The starting design was a nanobody against a poly(3-hydroxyalkanoate) depolymerase from Cellvibrionaceae, and it sat on the enzyme mainly through CDR2 and CDR3.

Target sequence: MGLQIHVARKPDSSERPLLLFNGIGANLEILIPLMQELKGIECITFDMPGIGLSEVPRLPMRFKALAKLSAQILDHFGYGQVDALGVSWGGAMAQEFAHRHHKRCQNLILAATSAGAIMVPGKPSVFMKLTNPKRYFDKDYLKDIAQHIYGGELRKDPELMNEYTERVRPPKSSQGYLYQLYAGAYWTSIHWLHKLPQPTLILAGTDDPLVPVVNARILHSRIPNSQLIEIDCGHLLLMTKMSEVAPMITDFLTYSNPAVKLAVVH

Starting nanobody: EVQLVESGGGLVQAGGSLRLSCAASGSTSYDYRRGWYRQAPGKQRVVVASIDNYDSTNYSNSVKGRFTISRDNAKNTVYLQMNSLKPEDTAVYYCWLKDYFGQEYWGQGTQVTVSS

Here is the predicted structure of the unmutated complex.
Amino acid sequence: MGLQIHVARKPDSSERPLLLFNGIGANLEILIPLMQELKGIECITFDMPGIGLSEVPRLPMRFKALAKLSAQILDHFGYGQVDALGVSWGGAMAQEFAHRHHKRCQNLILAATSAGAIMVPGKPSVFMKLTNPKRYFDKDYLKDIAQHIYGGELRKDPELMNEYTERVRPPKSSQGYLYQLYAGAYWTSIHWLHKLPQPTLILAGTDDPLVPVVNARILHSRIPNSQLIEIDCGHLLLMTKMSEVAPMITDFLTYSNPAVKLAVVH
Amino acid sequence: EVQLVESGGGLVQAGGSLRLSCAASGSTSYDYRRGWYRQAPGKQRVVVASIDNYDSTNYSNSVKGRFTISRDNAKNTVYLQMNSLKPEDTAVYYCWLKDYFGQEYWGQGTQVTVSS
Repeated sequence: MGLQIHVARKPDSSERPLLLFNGIGANLEILIPLMQELKGIECITFDMPGIGLSEVPRLPMRFKALAKLSAQILDHFGYGQVDALGVSWGGAMAQEFAHRHHKRCQNLILAATSAGAIMVPGKPSVFMKLTNPKRYFDKDYLKDIAQHIYGGELRKDPELMNEYTERVRPPKSSQGYLYQLYAGAYWTSIHWLHKLPQPTLILAGTDDPLVPVVNARILHSRIPNSQLIEIDCGHLLLMTKMSEVAPMITDFLTYSNPAVKLAVVH
Repeated sequence: EVQLVESGGGLVQAGGSLRLSCAASGSTSYDYRRGWYRQAPGKQRVVVASIDNYDSTNYSNSVKGRFTISRDNAKNTVYLQMNSLKPEDTAVYYCWLKDYFGQEYWGQGTQVTVSS
């Protein structure tokens, strides 16, 4: 029997929904403010197996299996073709989905992410804090380390920090987090990025201590139909720069009206 | 569309107990919080209790320790167990649901009357 998967959908008027892939260990509530800010864009996101309110699977799943699960979720809601957005760990999921299910994915958005195991690493101390799932079980710990692993924007805005921590909801156990580490272990897209057919928007923070901006430049160099926007911010660019980034995403996903008949004078 | 149906209201003596139920129908795959509000005659509608998808509960100070909110996801139903009822608990009780995107849904209300 299938897994019980926790899903959030924002209905809207867009031609295709946007499927959002979250960062490692992150519950879908963290993405709700972005989904609300994407005016006119129907959105869908879900908690990965073992994360948030989704059932913990019996066995860990690699990105290939998670991409298949994603397609099954889309089938369940009657979606055909979608646009895909992935942030951080979810950026690897979005790449895998776009690759494995290229006919299901029209446009691709990659935020604060890399080509996986071939990435240019961040600082070792940041990496060690990232591998500890405690930040999703202990809000005081999360507040303590967030400025170190995500960059300085949260340090400068205590109200934003409080809003972020209030949305973080722990799963029942750390098993799903460890499964997500397993999903990404030795995974890389470097050898097939050049085959991705989708128009791709790449968003990266120039001060990201966790995923250095050079990784976005590598993605841009390898993905044929891609554009890169570098933003003066840290890792949580979708939150800390939401008002700037949301219009960029919306514009990329939608086009202005084509040829105008006003050139024909009556 | 989400629809909410309350049951379990009525007349009870002070010190007694009642259990309210609120069944939801329609699509609720993205509901965020569910709960109960009440409106006494001539007063504003105020929160009584709420519960989120992670079983985190909130209670107004006037009912804390006496009322318990719970849910049964299989039946898509939220319950309010009201113990040690007082005459000041007399009100119309409204079932309430808020989705992740801020849309609120309300039941028609059920009367609870606590006599001395």

The structures and binding effects here all came from prediction, so they are presumably fair estimates, but none was measured. Numbering runs sequentially along each chain and follows no antibody scheme.

In CDR3, Tyr100 hydrogen-bonded to the target's His6 and Glu29 and lay against its Leu28 and Ile32. Phe101 rested on the target's Arg9, Lys10, Ile32, Met35 and Gln36. In CDR2, Asp52 formed a salt bridge with target Arg169, Asn53 touched target Leu53, and Tyr54 covered target Gly52, Leu53 and Arg169.

Each mutant carried substitutions in the nanobody and was compared with the reference, the best design up to that point, initially the starting one.

## Mutant 1: positions 100 and 101

Tyrosine 100 to glutamate with phenylalanine 101 to tyrosine was a large predicted regression from the reference. The mutant could not be placed reliably on the target. Glutamate would put a negative charge near target Glu29, and the added hydroxyl at 101 might suit target Ile32 and Met35 poorly.

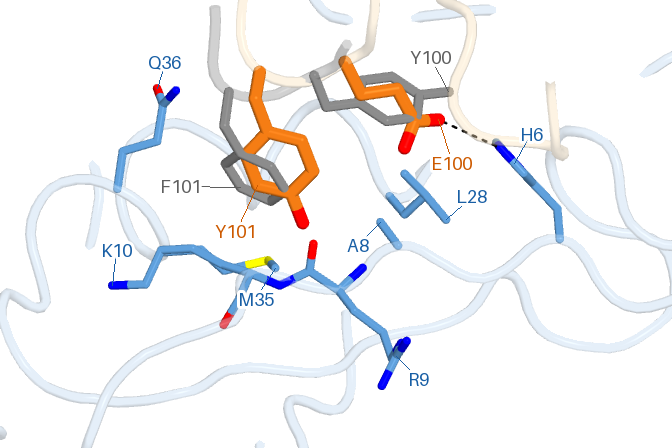
Tyrosine 100 to glutamate and phenylalanine 101 to tyrosine, with old side chains gray, new ones orange, and target residues including His6, Leu28 and Met35 blue. In every panel, a dashed line is a polar contact in that particular model; only those that persist from model to model count as bonds in the text.

## Mutant 2: positions 30 and 53

Tyrosine 30 to leucine with asparagine 53 to tyrosine fell far short of the reference in prediction. Tyr30, in CDR1, had only grazed target Arg9, while Asn53 had touched target Leu53. No dependable binding mode emerged, and these modest contacts did not explain so large a loss.

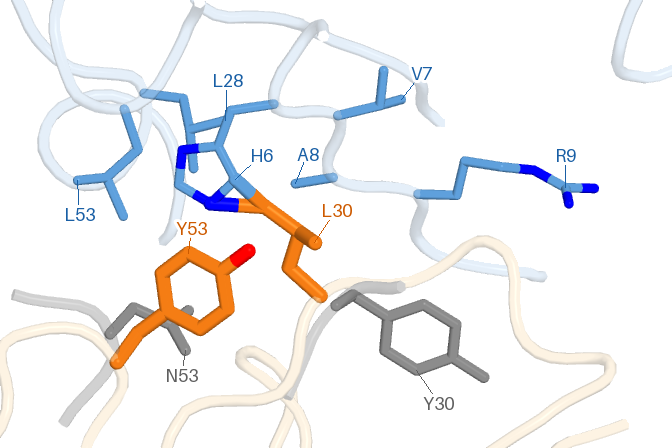
Tyrosine 30 to leucine and asparagine 53 to tyrosine, near target Val7, Arg9 and Leu53.

## Mutant 3: positions 54 and 100

Changing tyrosine 54 to asparagine and tyrosine 100 to arginine sharply reduced predicted binding. The placement became uncertain. Arginine could in principle pair with target Glu29, but neither replacement offered a ring to cover target Leu53 or Ile32.

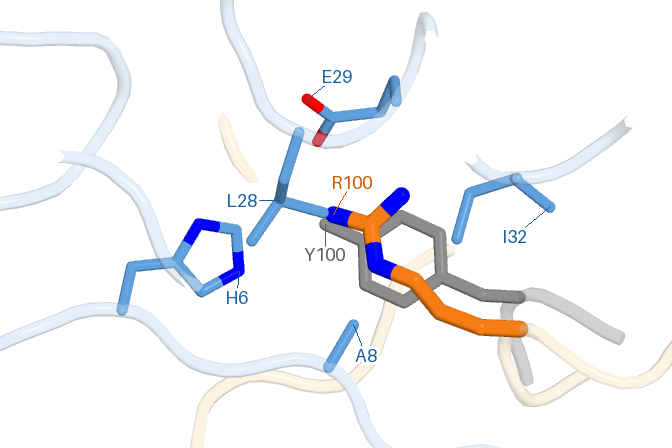
Tyrosine 100 to arginine, overlaid on the reference pose, with target His6, Leu28, Glu29 and Ile32.

## Mutant 4: positions 30 and 53

Tyrosine 30 to serine with asparagine 53 to proline was a predicted improvement on the reference. Ser30 hydrogen-bonded to the backbone of target Arg9, which the tyrosine had merely brushed, and Pro53 kept the contact with target Leu53. Tyr54 also gained a hydrogen bond and packing with target Glu29. A small hydroxyl side chain may have fitted the target strand better, or proline may have steadied CDR2. This mutant became the reference.

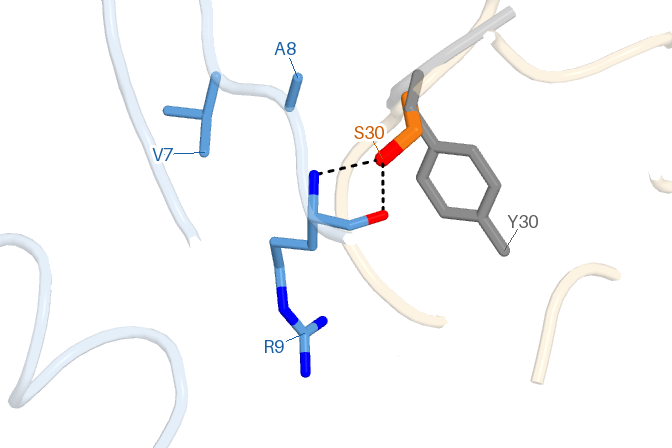
Tyrosine 30 to serine, beside target Val7, Ala8 and Arg9.

## Mutant 5: positions 27, 54 and 101

Serine 27 to tyrosine, tyrosine 54 to threonine and phenylalanine 101 to asparagine badly underperformed the reference in prediction. No trustworthy complex was obtained. Ser27 had hydrogen-bonded to target Arg9, threonine was probably too short to reach target Glu29 as Tyr54 had, and asparagine offered little to target Ile32 and Met35.

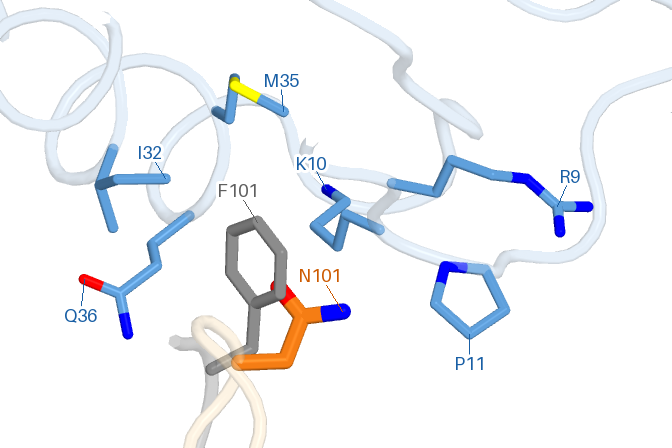
Phenylalanine 101 to asparagine, overlaid on the reference pose, with target Lys10, Ile32, Met35 and Gln36.

## Mutant 6: positions 27, 54 and 100

Changing serine 27 to glutamine, tyrosine 54 to leucine and tyrosine 100 to tryptophan greatly weakened modelled binding. The nanobody found no convincing position. Leucine and tryptophan kept hydrophobic bulk but lacked the hydroxyls of the tyrosines, both of which had hydrogen-bonded to target Glu29. Bulk alone may not have sufficed, though Ser27's bond to target Arg9 was also at stake.

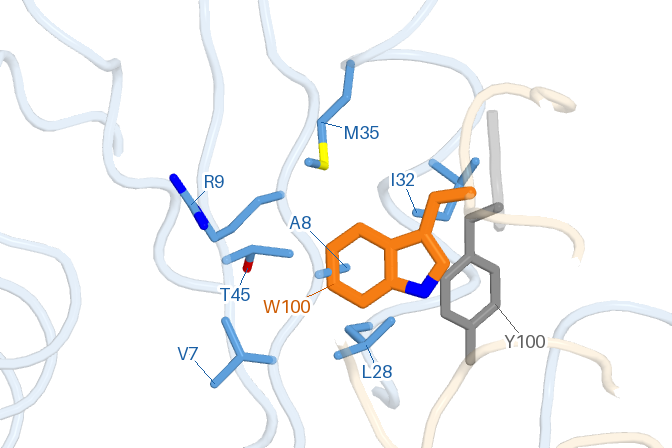
Tyrosine 100 to tryptophan, overlaid on the reference pose, with target Ala8, Leu28 and Ile32.

## Mutant 7: positions 29, 31 and 56

Serine 29 to aspartate, aspartate 31 to isoleucine and serine 56 to aspartate made a predicted advance on the reference. Ser29 had only skimmed target Val7 and Ala8, whereas Asp29 formed a salt bridge with target Arg9 and lay against target Phe77. Positions 31 and 56 made no lasting target contact before or after. The new charge pair was the likeliest explanation, though it was not tested alone. All three substitutions were carried forward.

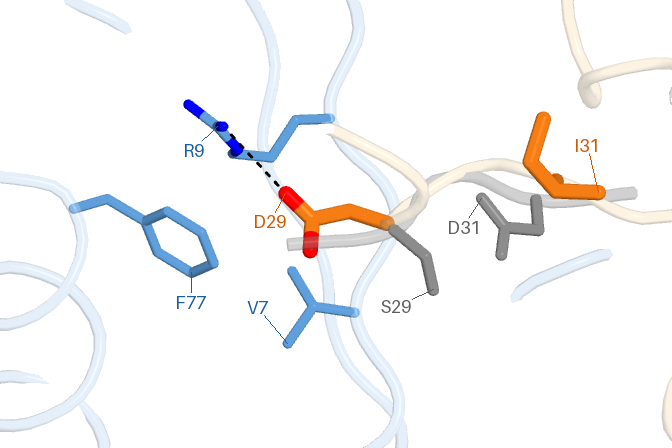
Serine 29 to aspartate and aspartate 31 to isoleucine, with target Val7, Arg9 and Phe77.

## Mutant 8: positions 29, 54 and 100

Aspartate 29 to glycine, tyrosine 54 to proline and tyrosine 100 to glutamate scored a heavy predicted loss against the reference. The complex could not be modelled with confidence. Glycine removed the charge that had paired with target Arg9, and both tyrosine partners of target Glu29 disappeared, so any of the substitutions could have been responsible.

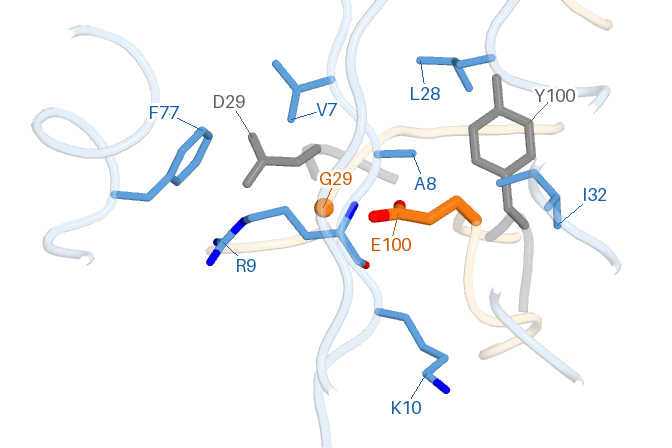
Tyrosine 100 to glutamate and aspartate 29 to glycine, overlaid on the reference pose, with target Arg9, Leu28, Ile32 and Phe77.

## Mutant 9: positions 100 and 101

Changing tyrosine 100 to histidine and phenylalanine 101 to serine cut predicted binding severely. The binding mode was unresolved. Histidine's shorter reach probably could not reproduce the bonds to target His6 and Glu29, and serine would leave target Ile32 and Met35 largely uncovered.

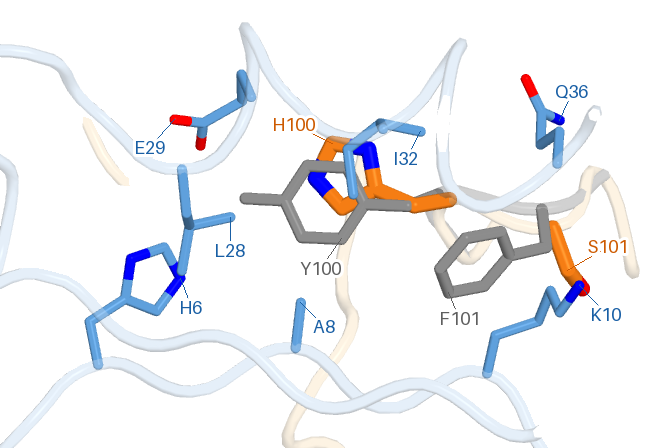
Tyrosine 100 to histidine and phenylalanine 101 to serine, overlaid on the reference pose, with target His6, Glu29, Ile32 and Gln36.

## Mutant 10: positions 100 and 101

Tyrosine 100 to asparagine with phenylalanine 101 to glutamate was a steep predicted step down from the reference. No reliable placement was found. Glutamate might have been expected to suit the target's Arg9 and Lys10, but any attraction apparently failed to make up for losing both rings over target Ile32.

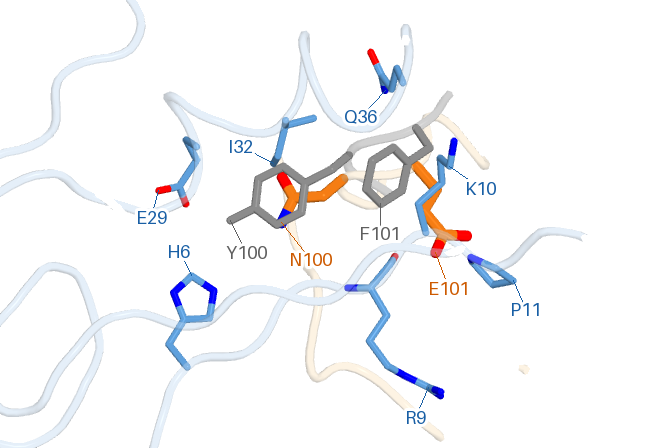
Tyrosine 100 to asparagine and phenylalanine 101 to glutamate, with target Arg9, Lys10, Glu29 and Ile32.

## Mutant 11: positions 52, 54 and 100

Aspartate 52 to asparagine, tyrosine 54 to phenylalanine and tyrosine 100 to lysine trailed the reference by a wide predicted margin. The fit to the target was indeterminate. Asp52 had only a marginal contact with target Arg169 in this reference. Phenylalanine kept the ring at 54 without the hydroxyl for target Glu29, and lysine removed the ring at 100, so the hydroxyl's own worth remained unknown.

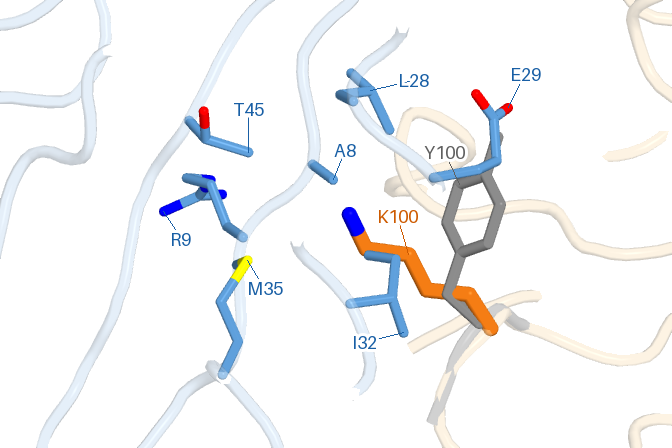
Tyrosine 100 to lysine, overlaid on the reference pose, with target Leu28, Glu29 and Ile32.

## Mutant 12: positions 34 and 55

Changing arginine 34 to methionine and aspartate 55 to glycine strengthened predicted binding. Neither position held a steady contact with the target, before or after. Elsewhere, Ser30 gained a backbone-to-backbone hydrogen bond with target Val7, Asp29 settled against target Arg9, and Tyr100 against target His6. The effect was presumably indirect, perhaps through loop shape. This mutant became the reference.

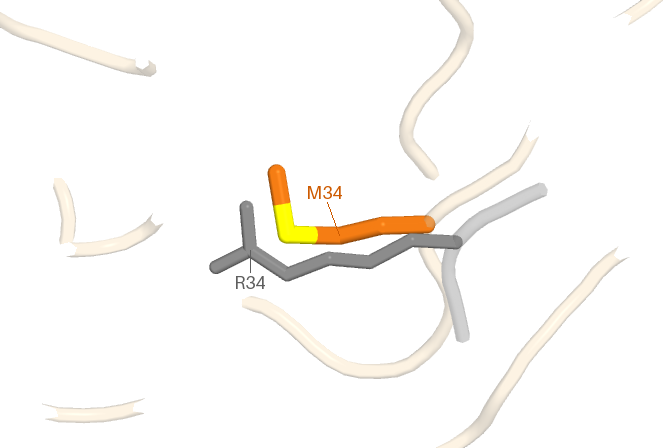
Arginine 34 to methionine, with no target residue near enough to be drawn.

## Mutant 13: positions 30 and 58

Serine 30 to tyrosine with asparagine 58 to serine was a major predicted setback from the reference. Tyr30 leaned on target Arg9 but lost the hydrogen bonds to the backbone of target Val7 and Arg9. Asp29 also lost its packing against target Arg9 and Phe77. Position 58 stayed out of regular contact, suggesting that the large ring had pushed CDR1 off the strand.

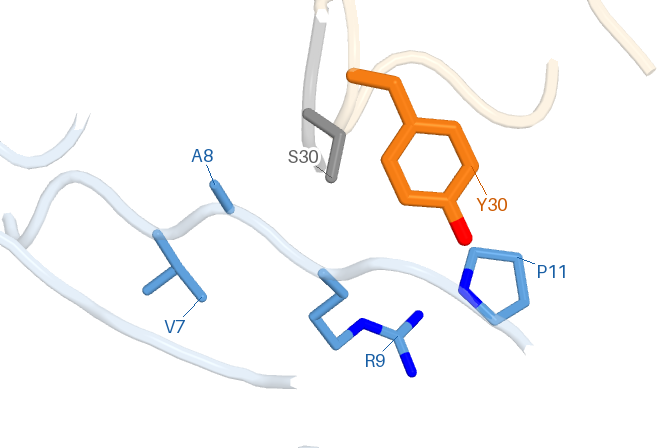
Serine 30 to tyrosine, with target Val7, Ala8, Arg9 and Pro11.

## Mutant 14: positions 54 and 101

Tyrosine 54 to asparagine with phenylalanine 101 to proline came out far below the reference in prediction. No credible docked arrangement remained. Asparagine probably could not span target Glu29, Leu53 and Arg169, while proline removed the ring over target Met35 and may have distorted CDR3.

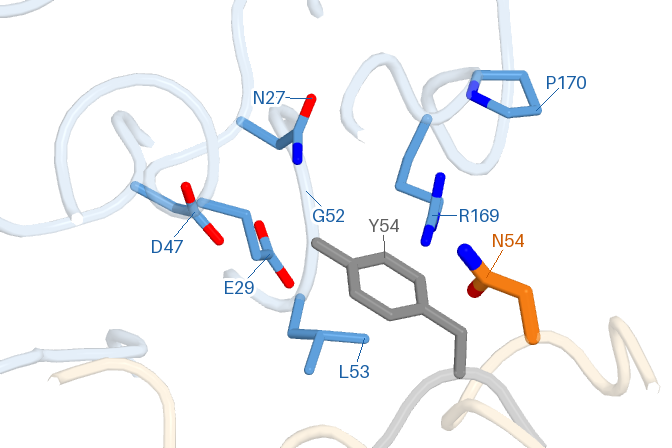
Tyrosine 54 to asparagine, with target Glu29, Gly52, Leu53 and Arg169.

## Mutant 15: positions 29 and 100

Changing aspartate 29 to tyrosine and tyrosine 100 to arginine greatly lowered predicted binding. Tyr29 touched target Val7, Arg9 and Phe77, hydrogen-bonded to target His76 and made a backbone bond with target Arg9, but the salt bridge there was gone. Arg100 formed a salt bridge with target Glu29 and kept the bond to target His6, yet lost packing against His6, Ala8 and Glu29. Ser30 lost its bond to target Val7. The new contacts apparently did not compensate for those displaced.

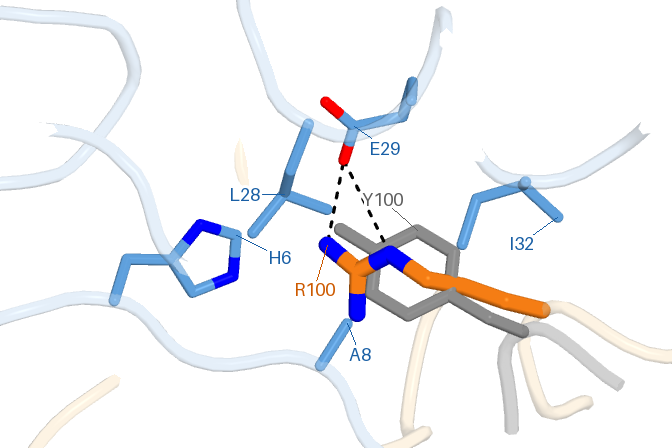
Tyrosine 100 to arginine, with target His6, Ala8, Leu28, Glu29 and Ile32.

## Mutant 16: positions 29, 52 and 100

Aspartate 29 to asparagine, aspartate 52 to isoleucine and tyrosine 100 to histidine was a large predicted regression from the reference. Asn29 retained only target Phe77, and Ile52 scarcely reached target Arg169, so both salt bridges were lost. His100 touched target Glu29 and Ile32 without the tyrosine's hydrogen bonds. The nanobody's Tyr32 gained contact with target Glu29, but Ser30 lost its bond to target Val7. The weakened polar network probably accounted for the drop.

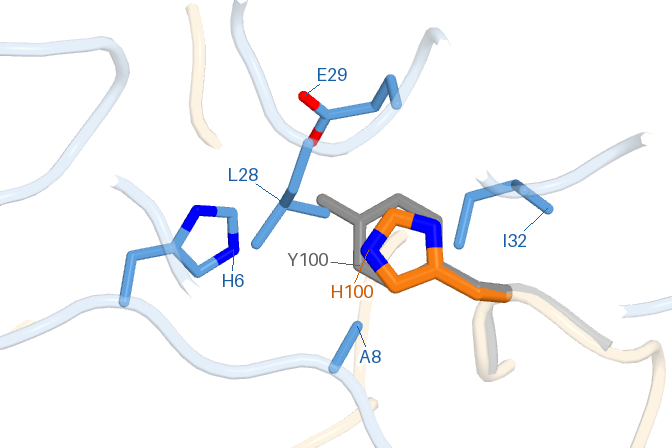
Tyrosine 100 to histidine, with target His6, Leu28, Glu29 and Ile32.

## The resulting design and the target's preferences

Mutant 12 was the best design, combining its substitutions with those of mutants 4 and 7. It was predicted to bind far better than the start, with moderate confidence in the modelled interface.

Final nanobody: EVQLVESGGGLVQAGGSLRLSCAASGSTDSIYRMGWYRQAPGKQRVVVASIDPYGDTNYSNSVKGRFTISRDNAKNTVYLQMNSLKPEDTAVYYCWLKDYFGQEYWGQGTQVTVSS

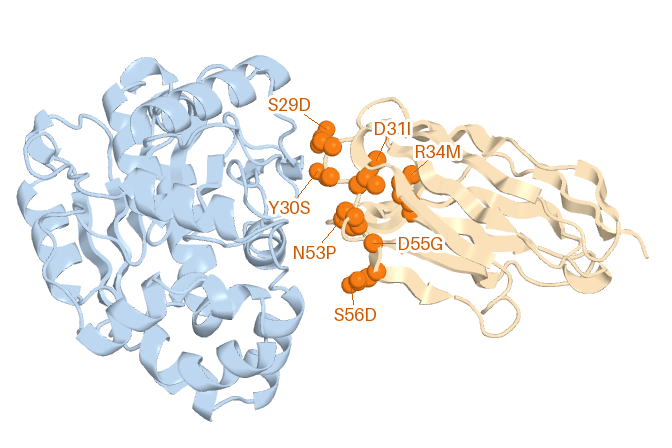
The whole final complex, with the target pale blue, the nanobody pale orange and the side chains differing from the start as orange spheres.

The predictions favored an aromatic core of Tyr54, Tyr100 and Phe101. Both tyrosines hydrogen-bonded to target Glu29 while covering nonpolar surface, and Phe101 lay over target Ile32 and Met35. Every mutant that replaced any of them fared far worse, although none did so as a lone substitution.

Around that core, the predictions favored acidic side chains facing the target's arginines: Asp29 for Arg9, and Asp52 and Asp56 for Arg169, both of which formed salt bridges in the final model. They also favored a small serine at 30 against the backbone of target Val7 and Arg9, and accommodated proline at 53 against target Leu53. They argued against bulk at 30, neutralizing the interface aspartates, and trading the aromatic core for other side chains, even charged ones that seemed to complement the target.